# Shaping a nanobody against a bacterial prolyl isomerase

The target, a bacterial peptidyl-prolyl cis-trans isomerase: MKYTVLKEGIGTDIKAGDQASVHYIGWLKDNGNLFDSSRQRGNPFVFPVGAGRVIRGWDIGVDMMKVGGHWIFILPPELAYGQRGAGGDIPPGATLVFDVEVLGIQ

The starting binder, a nanobody: QVQLVESGGGLVQPGGSLRLSCAASGFTISDRIMGWYRQAPGKQRELVARFKHGISANYADSVKGRFTISGDNAKNTVYLQMNSLKPEDTAVYYCNADPIPPVEYDDDNNYWGQGTQVTVSS

This is the structural model for those sequences.
């Protein structure tokens, strides 16, 4: 997994079990096609960190962040949806890019 | 338990209209990417329409301008309005509910209905 820190943040360290509130944008690395954005939906995405509710690259990556952090992750398929893909938006073997901003802990 | 139950299929003449319904239980449709797929005999299942709550709907090129996907959150039901039907639209139509990325995707959390037959013939 590769990542770029746009903003480290000065808030609380994220830990496993936290209900992290984030904004994110996701796109396919190979062609730049956007597949989702919580910013377009207008509501933050909230999930329990480290619980396996999200793809593994998210559980690893968000656990490294702080509240107020803003990172870009490049997730190989083994840390994303693998050779299976996901529905109509994520093809088999896709490398995903996520722009993730941690807004808080709920 | 999660269920998707399609209804509204049937026999219709070319140029006619049908409205398919997909009643969902065990989850809220606004928390998922809801979609319609179809499979004609001897063909692979193909996407017809996808509905991303709060964002947009996407359509297969072959149905653009004729089909409309929509949702009713109060009834927890997704619809496919099919107008100007053609013999090529004959298929079993399936309702689908996928998790929204980055939510984990596996056999236990993507859901399919049993399908409803649409036949367009004179």
């Amino acid at each position: 997994m590769k990542y770029t820190v746009l903003k480290e943040g000065i808030g609380t360290d994220i830990k496993a079990g936290d209900q992290a509130s984030v904004h994110y944008i996701g796109w396919l690395k190979d062609n730049g096609n956007l597949f989702d954005s919580s910013r377009q939906r207008g509501n933050p995405f909230v999930f329990p960190v480290g619980a396996g509710r999200v793809i593994r690259g998210w559980d690893i990556g968000v656990d490294m962040m702080k509240v107020g952090g803003h990172w870009i992750f490049i997730l190989p398929p083994e840390l994303a949806y693998g050779q299976r893909g996901a529905g109509g938006d994520i093809p088999p073997g896709a490398t995903l890019v996520f722009d993730v901003e941690v807004l808080g802990i709920q | 338990q999660v269920q998707l139950v399609e209804s509204g299929g049937g026999l219709v003449q070319p140029g006619g209209s049908l409205r398919l319904s997909c009643a969902a239980s065990g989850f809220t449709i606004s928390d998922r990417i809801m979609g319609w797929y179809r499979q004609a005999p001897g063909k692979q299942r193909e996407l017809v329409a996808r509905f991303k709550h709060g964002i947009s709907a996407n359509y297969a090129d072959s149905v653009k301008g004729r089909f409309t996907i929509s949702g009713d959150n109060a009834k927890n039901t997704v619809y496919l309005q099919m107008n100007s039907l053609k013999p090529e639209d004959t298929a079993v139509y399936y309702c689908n509910a996928d998790p929204i990325p980055p939510v984990e995707y596996d056999d236990d959390n993507n859901y399919w209905g049993q399908g409803t037959q649409v036949t367009v013939s004179s």

Residues are numbered sequentially along each chain, without an antibody numbering scheme. All structures here are generated by a model, and all effects on binding are predicted from them rather than measured.

The site is a pocket lined by the target's Tyr24, Phe45, Val54, Ile55, Trp58, Tyr81 and Phe98. The binder's CDR3 loop runs across it, with Pro102 inside. From CDR2, the binder's Arg50 and Lys52 form salt bridges with target Asp89, while its Ile55 lies against target Gln40 and Arg41. Both chains have an Ile55, so keep track of which is meant.

Each step swaps one or two binder residues in the best design so far.

## The CDR2 edge and the CDR3 tip

We begin with His53Trp in CDR2. The variant's predicted affinity is about the same as that of the starting design. Histidine only grazes target Arg41, whereas the larger indole ring rests against it. However, the binder loses the Arg50 salt bridge, a Lys52 hydrogen bond to the backbone of target Phe35, and its Ile55 contact with Arg41. Gain and losses may cancel, and His53 stays.

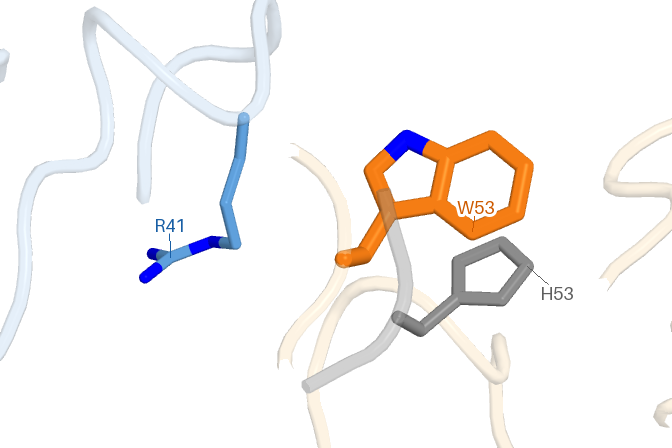
His53Trp near target Arg41, with the old side chain in gray, the new one in orange and target residues in blue. Throughout, dashed lines are the polar contacts of just the one model drawn; some don't hold up in repeat predictions, and the text doesn't count them.

Here's what Val103Trp does in the model: it raises affinity. Valine's side chain reaches only target Phe45. Tryptophan also covers Phe47, Pro48, Arg53 and Val54, and keeps the backbone hydrogen bond to target Tyr81. The binder's Tyr105 adds a backbone hydrogen bond to target Arg84. A broad ring probably suits this largely nonpolar patch because it buries surface that valine cannot reach. Trp103 is carried forward.

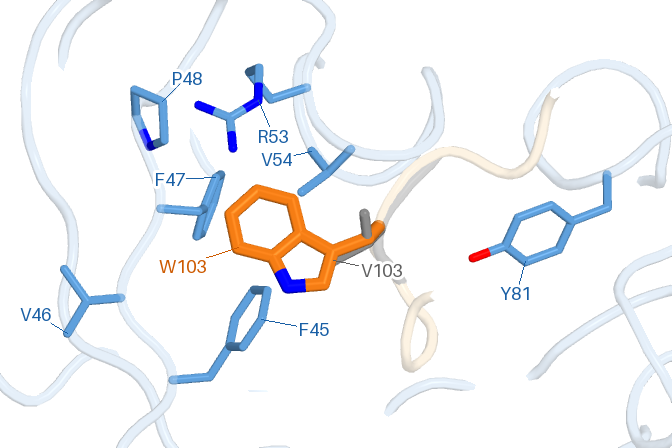
Val103Trp among target Phe45, Phe47, Pro48, Arg53, Val54 and Tyr81.

The predicted verdict on Ile33Thr with Glu104Ile is improved binding. Position 33, in CDR1, only brushes target Asp89 before and after. Position 104 keeps its backbone hydrogen bond with target Arg53 and its contacts with Arg53 and Val54, but leaves target Ile55. The binder's Tyr105 also loses its new bond. A nonpolar side chain may sit better beside Val54, but the contacts show no clear gain, and neither swap can be credited alone. Both are kept.

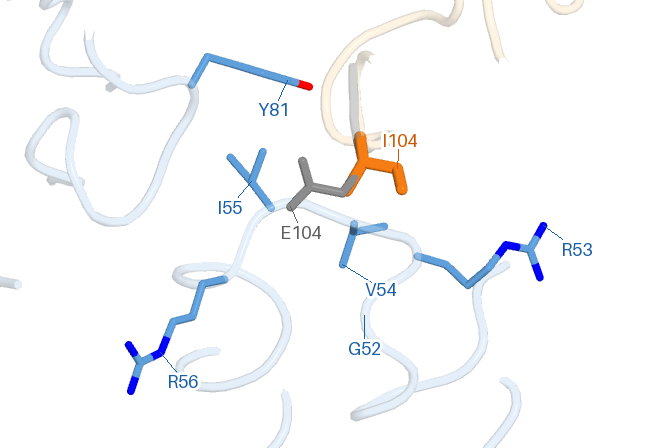
Glu104Ile beside target Arg53, Val54 and Ile55.

## The flanks of the site

With Ile55Asn and Asp106Gln, modelled affinity is lower than in the best design so far. The binder's Ile55 lies against target Asp36 and Gln40, and its Asp106 grazes target Arg84; neither replacement holds a lasting contact. The binder's His53, Asp98 and Pro99 gain contacts, but Ile104 slips off target Arg53, and Tyr105 off target Tyr81 and Ala86. That shift may explain the drop, though we cannot assign it to either swap. Both are discarded.

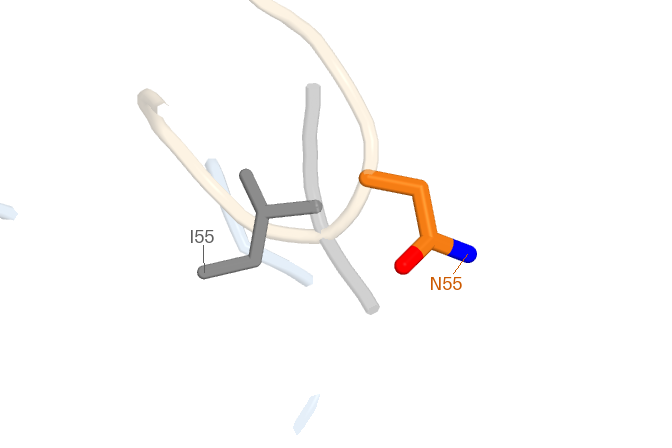
Ile55Asn, with the old binder laid onto the new pose and no target residue close enough to draw.

Here's what Asp106Gly is predicted to do: it leaves affinity roughly unchanged. Like aspartate, glycine makes only glancing contact with target Arg84. A nearby opposite charge evidently need not contribute much. Asp106 stays.

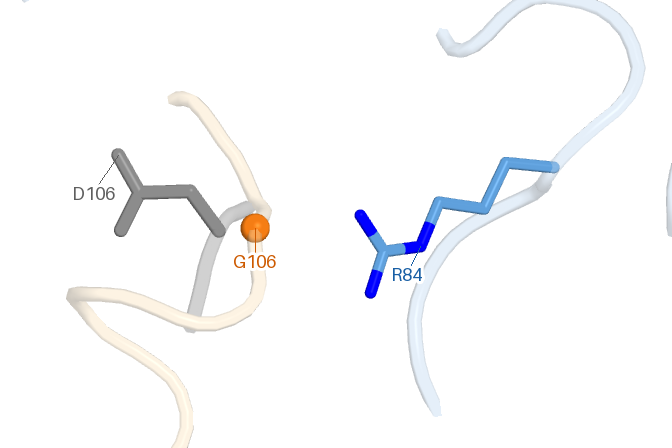
Asp106Gly near target Arg84.

## The pocket and its rim

The computed verdict on Pro102Gly is greatly reduced binding. Proline nestles among target Tyr24, Phe45, Val54, Ile55, Trp58 and Phe98, while its backbone hydrogen-bonds to target Ile55 and Tyr81. With glycine, the model cannot place the binder reliably. Glycine removes both the nonpolar ring and its restraint on the backbone, and either could matter. The swap is dropped.

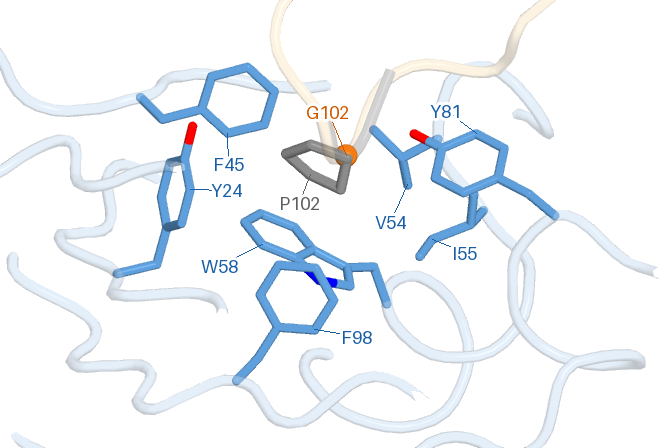
Pro102Gly amid target Tyr24, Phe45, Val54, Ile55, Trp58, Tyr81 and Phe98.

Pairing Pro102Gly with Ile104Leu gives a predicted affinity far below that of the best design so far. No dependable pose emerges, so we cannot tell whether leucine would preserve isoleucine's contacts with target Arg53 and Val54. Glycine alone does comparable damage, and leucine offers no rescue. Neither is kept.

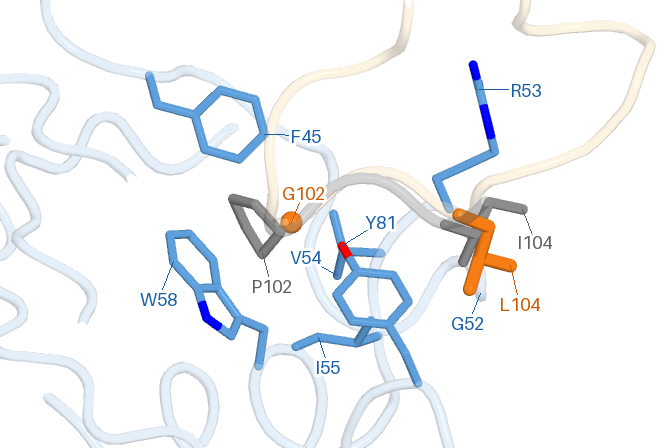
Pro102Gly and Ile104Leu with target Phe45, Arg53, Val54, Ile55, Trp58 and Tyr81.

Here's what Ile55Leu does to the modelled binder: it keeps affinity about level. Leucine retains the contact with target Gln40 and trades Asp36 for Leu34. This edge seems to accommodate either branching pattern, and isoleucine remains.

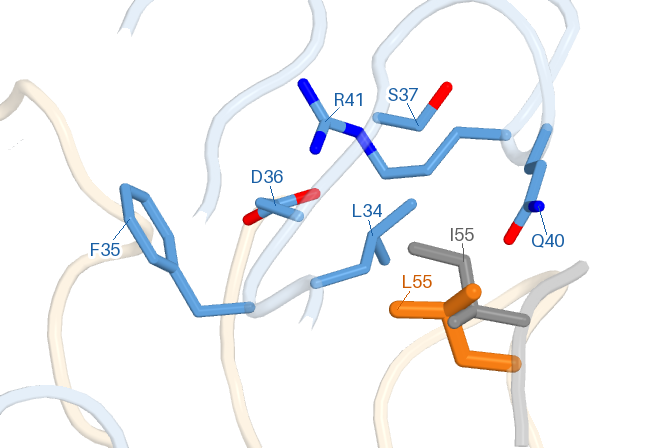
Ile55Leu beside target Leu34, Asp36 and Gln40.

For Arg50Thr with Pro102Phe, the predicted verdict is much weaker binding. Arginine lies against target Gly88 and pairs with Asp89, a salt bridge that neutral threonine cannot make. Phenylalanine matches the pocket's aromatic character but is much bulkier than proline. The variant's pose is too uncertain to read, and the two effects cannot be separated. Both swaps are dropped.

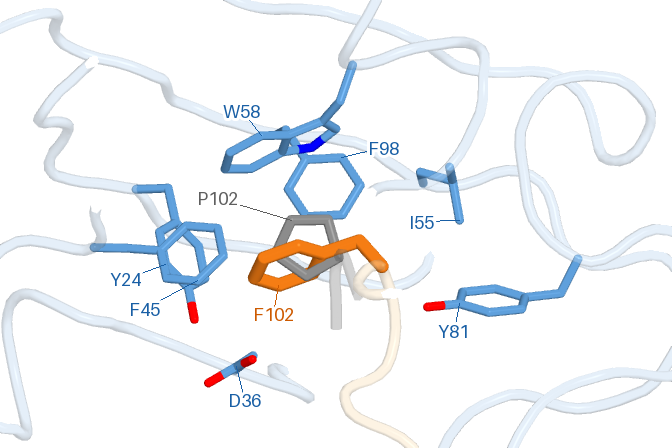
Pro102Phe with target Tyr24, Phe45, Ile55, Trp58, Tyr81 and Phe98.

The Ile55Val variant's computed affinity is close to that of the best design so far. The shorter side chain gives up isoleucine's packing against target Asp36 and Gln40, and merely skims Gln40 and Arg41. That packing therefore appears to be worth little. The binder keeps Ile55.

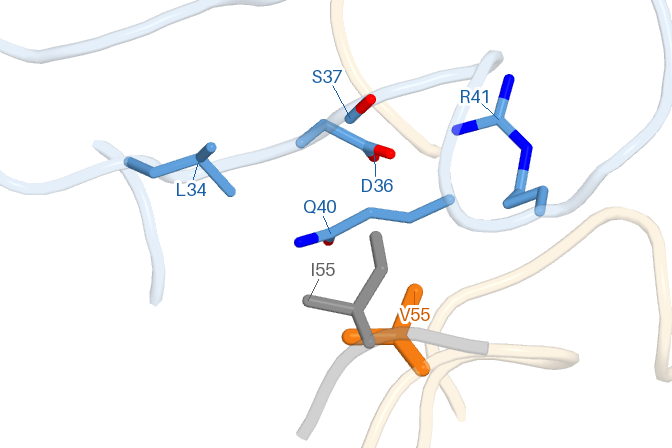
Ile55Val near target Asp36, Gln40 and Arg41.

Here's what Pro102Met with Asp107Glu does in the prediction: it lowers affinity sharply. Methionine puts a flexible chain in place of the ring in the pocket. Glutamate keeps the charge with which Asp107 pairs with target Arg84, but reaches farther. No trustworthy pose shows what either does. The earlier glycine result makes the lost proline the likelier cause, and both swaps are set aside.

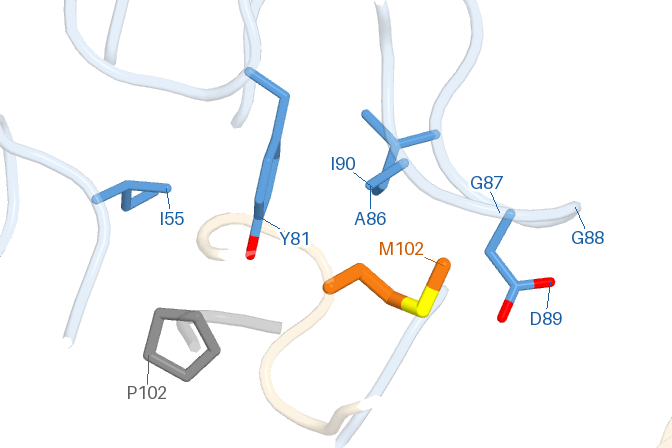
Pro102Met, with the variant laid onto the earlier design's pose, near target Ile55, Tyr81 and the loop from Ala86 to Ile90.

The modelled verdict on Pro102Ser is a large loss of binding. Serine offers a small polar group where proline presents a ring to aromatic and aliphatic walls, and the binder has no convincing placement. It probably supplies neither the shape nor the stiffness needed, so it is discarded.

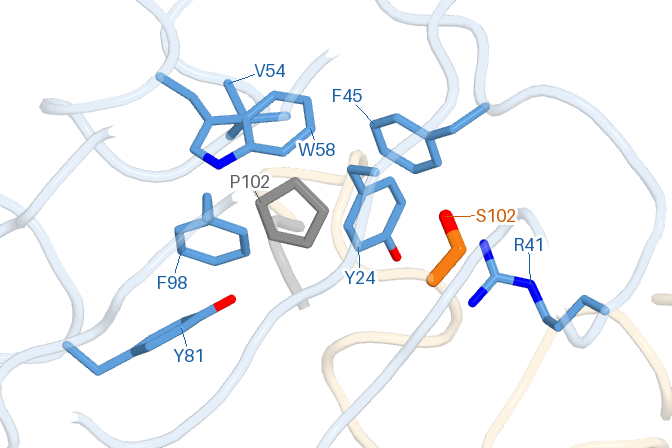
Pro102Ser, with the variant laid onto the earlier design's pose, among target Tyr24, Phe45, Val54, Trp58, Tyr81 and Phe98.

Combining Ile55Leu with Pro102Val leaves predicted affinity far lower than in the best design so far. The binder's orientation becomes uncertain, so proline's pocket contacts have no readable counterpart. Since Ile55Leu alone is about neutral, valine is the probable cause, despite being nonpolar and close to proline in size. Neither swap is kept.

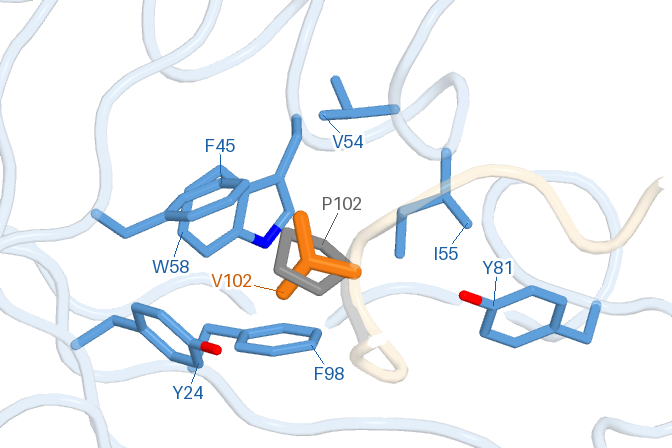
Pro102Val among target Tyr24, Phe45, Val54, Ile55, Trp58, Tyr81 and Phe98.

Here's what Pro102Leu is expected to do: it lowers affinity greatly. Leucine ordinarily suits a lining of residues like target Phe45, Trp58 and Phe98, yet the model settles on no credible complex. Hydrophobicity alone seems insufficient to replace proline, which stays.

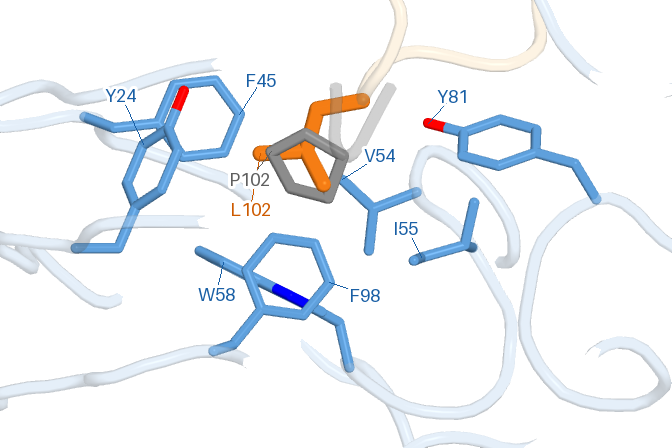
Pro102Leu with target Tyr24, Phe45, Trp58 and Phe98 around it.

## CDR2 and the neighbouring CDR3 contacts

The predicted verdict on Ile55His is essentially unchanged binding. Histidine keeps isoleucine's contacts with target Asp36 and Gln40, and adds hydrogen bonds to Gln40 and the backbone of Ser37. The binder's His53 and Ile100 also come against target Arg41. Hydrogen bonds at a polar edge often just replace bonds to water, which may be why they earn nothing clear here. The swap is not adopted.

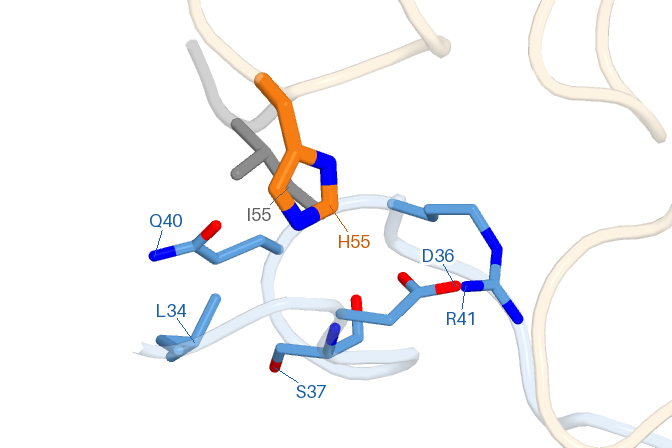
Ile55His beside target Asp36, Ser37, Gln40 and Arg41.

With Asn58Thr, computed affinity is about equal to that of the best design so far. Neither small polar side chain keeps in contact with the target, so there is presumably little to gain or lose. Asn58 stays.

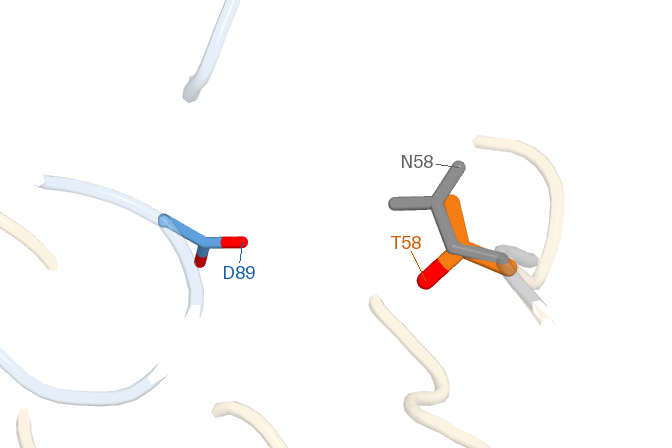
Asn58Thr, with target Asp89 drawn.

Here's what Pro102Ala does in the model: it cuts affinity steeply. A methyl group covers little of the pocket that the ring occupies, and no reliable pose is found. Small, large, polar and nonpolar replacements have now fared alike. The likely reason is that only proline combines this compact shape with a backbone held ready to bond to target Ile55 and Tyr81. Alanine is dropped.

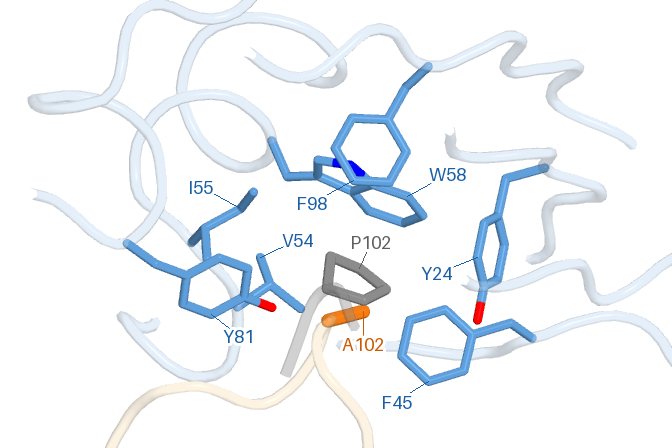
Pro102Ala among target Tyr24, Phe45, Val54, Ile55, Trp58, Tyr81 and Phe98.

The computed verdict on His53Tyr is improved binding. Tyrosine, like histidine, only grazes target Arg41. The gains lie elsewhere: the binder's Ser30 and Arg32 form backbone hydrogen bonds to Arg41, and its Ile100 meets target Asp36. Tyrosine may help the neighbouring loops settle. Tryptophan brought no such benefit in the starting design, so a bigger ring is not a sufficient explanation. Tyr53 is carried forward.

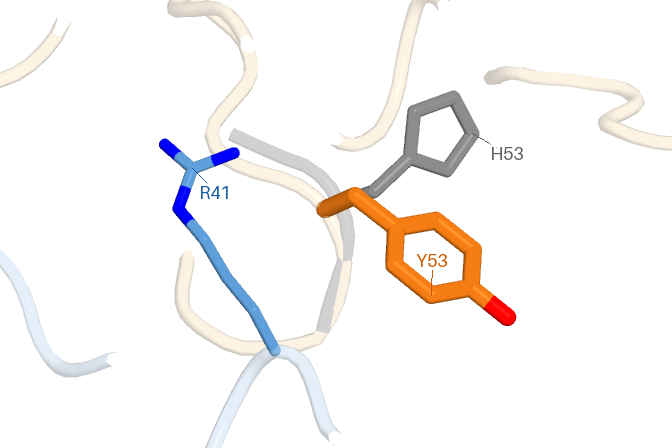
His53Tyr near target Arg41.

The Lys52Arg variant's predicted affinity is far lower than that of the best design so far. Arginine keeps lysine's hydrogen bond to the backbone of target Phe35 and its salt bridge with Asp89, and adds packing and a salt bridge with Asp36. Meanwhile, the binder's Arg32 loses its bond to target Arg41, and its Ile55 leaves target Ser37 and Gln40. The bulkier charged group may displace these neighbours, though the contacts do not fully explain so large a drop. Lys52 stays.

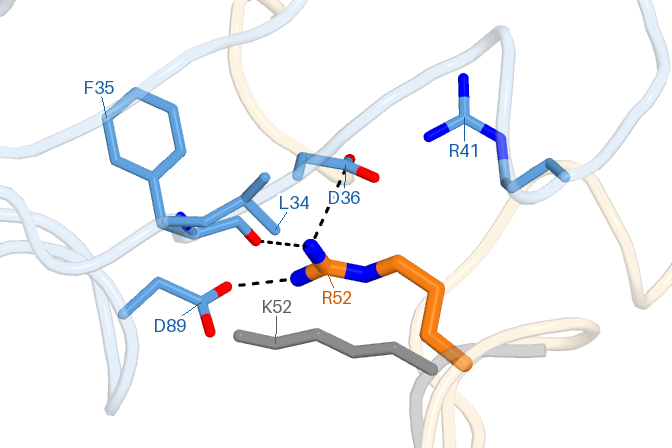
Lys52Arg with target Phe35, Asp36, Arg41 and Asp89.

## The whole interface

The best design overall carries Ile33Thr, His53Tyr, Val103Trp and Glu104Ile. It is predicted to bind far better than the starting nanobody, and its interface is modelled with confidence.

Its sequence: QVQLVESGGGLVQPGGSLRLSCAASGFTISDRTMGWYRQAPGKQRELVARFKYGISANYADSVKGRFTISGDNAKNTVYLQMNSLKPEDTAVYYCNADPIPPWIYDDDNNYWGQGTQVTVSS

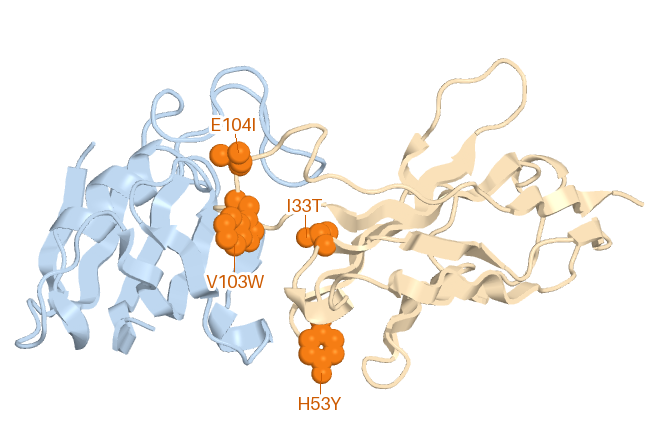
The whole final complex, with the target in pale blue, the binder in pale orange and the side chains that differ from the start as orange spheres.

What does this target want from a binder? The predictions favor, above all, proline at 102 in the aromatic pocket, within a CDR3 whose backbone hydrogen-bonds to target Tyr24, Arg53, Ile55 and Tyr81. Beside it they favor a broad aromatic side chain at 103, covering target Phe45, Phe47 and Pro48. Isoleucine at 104 and threonine at 33 are supported only as a pair. The binder's Ile100, Pro101 and Tyr105 add further packing, but were never varied.

At the rim, the predictions favor tyrosine at 53 and lysine at 52, which joins the binder's Arg50 in pairing with target Asp89. Binder position 55 tolerates leucine, valine or histidine, and the single swaps at 58 and 106 make little difference.

They argue against replacing Pro102, against arginine at 52, and against combining Asn55 with Gln106. They also caution against judging a swap by the bonds it adds, since its effect on neighbouring contacts may matter more.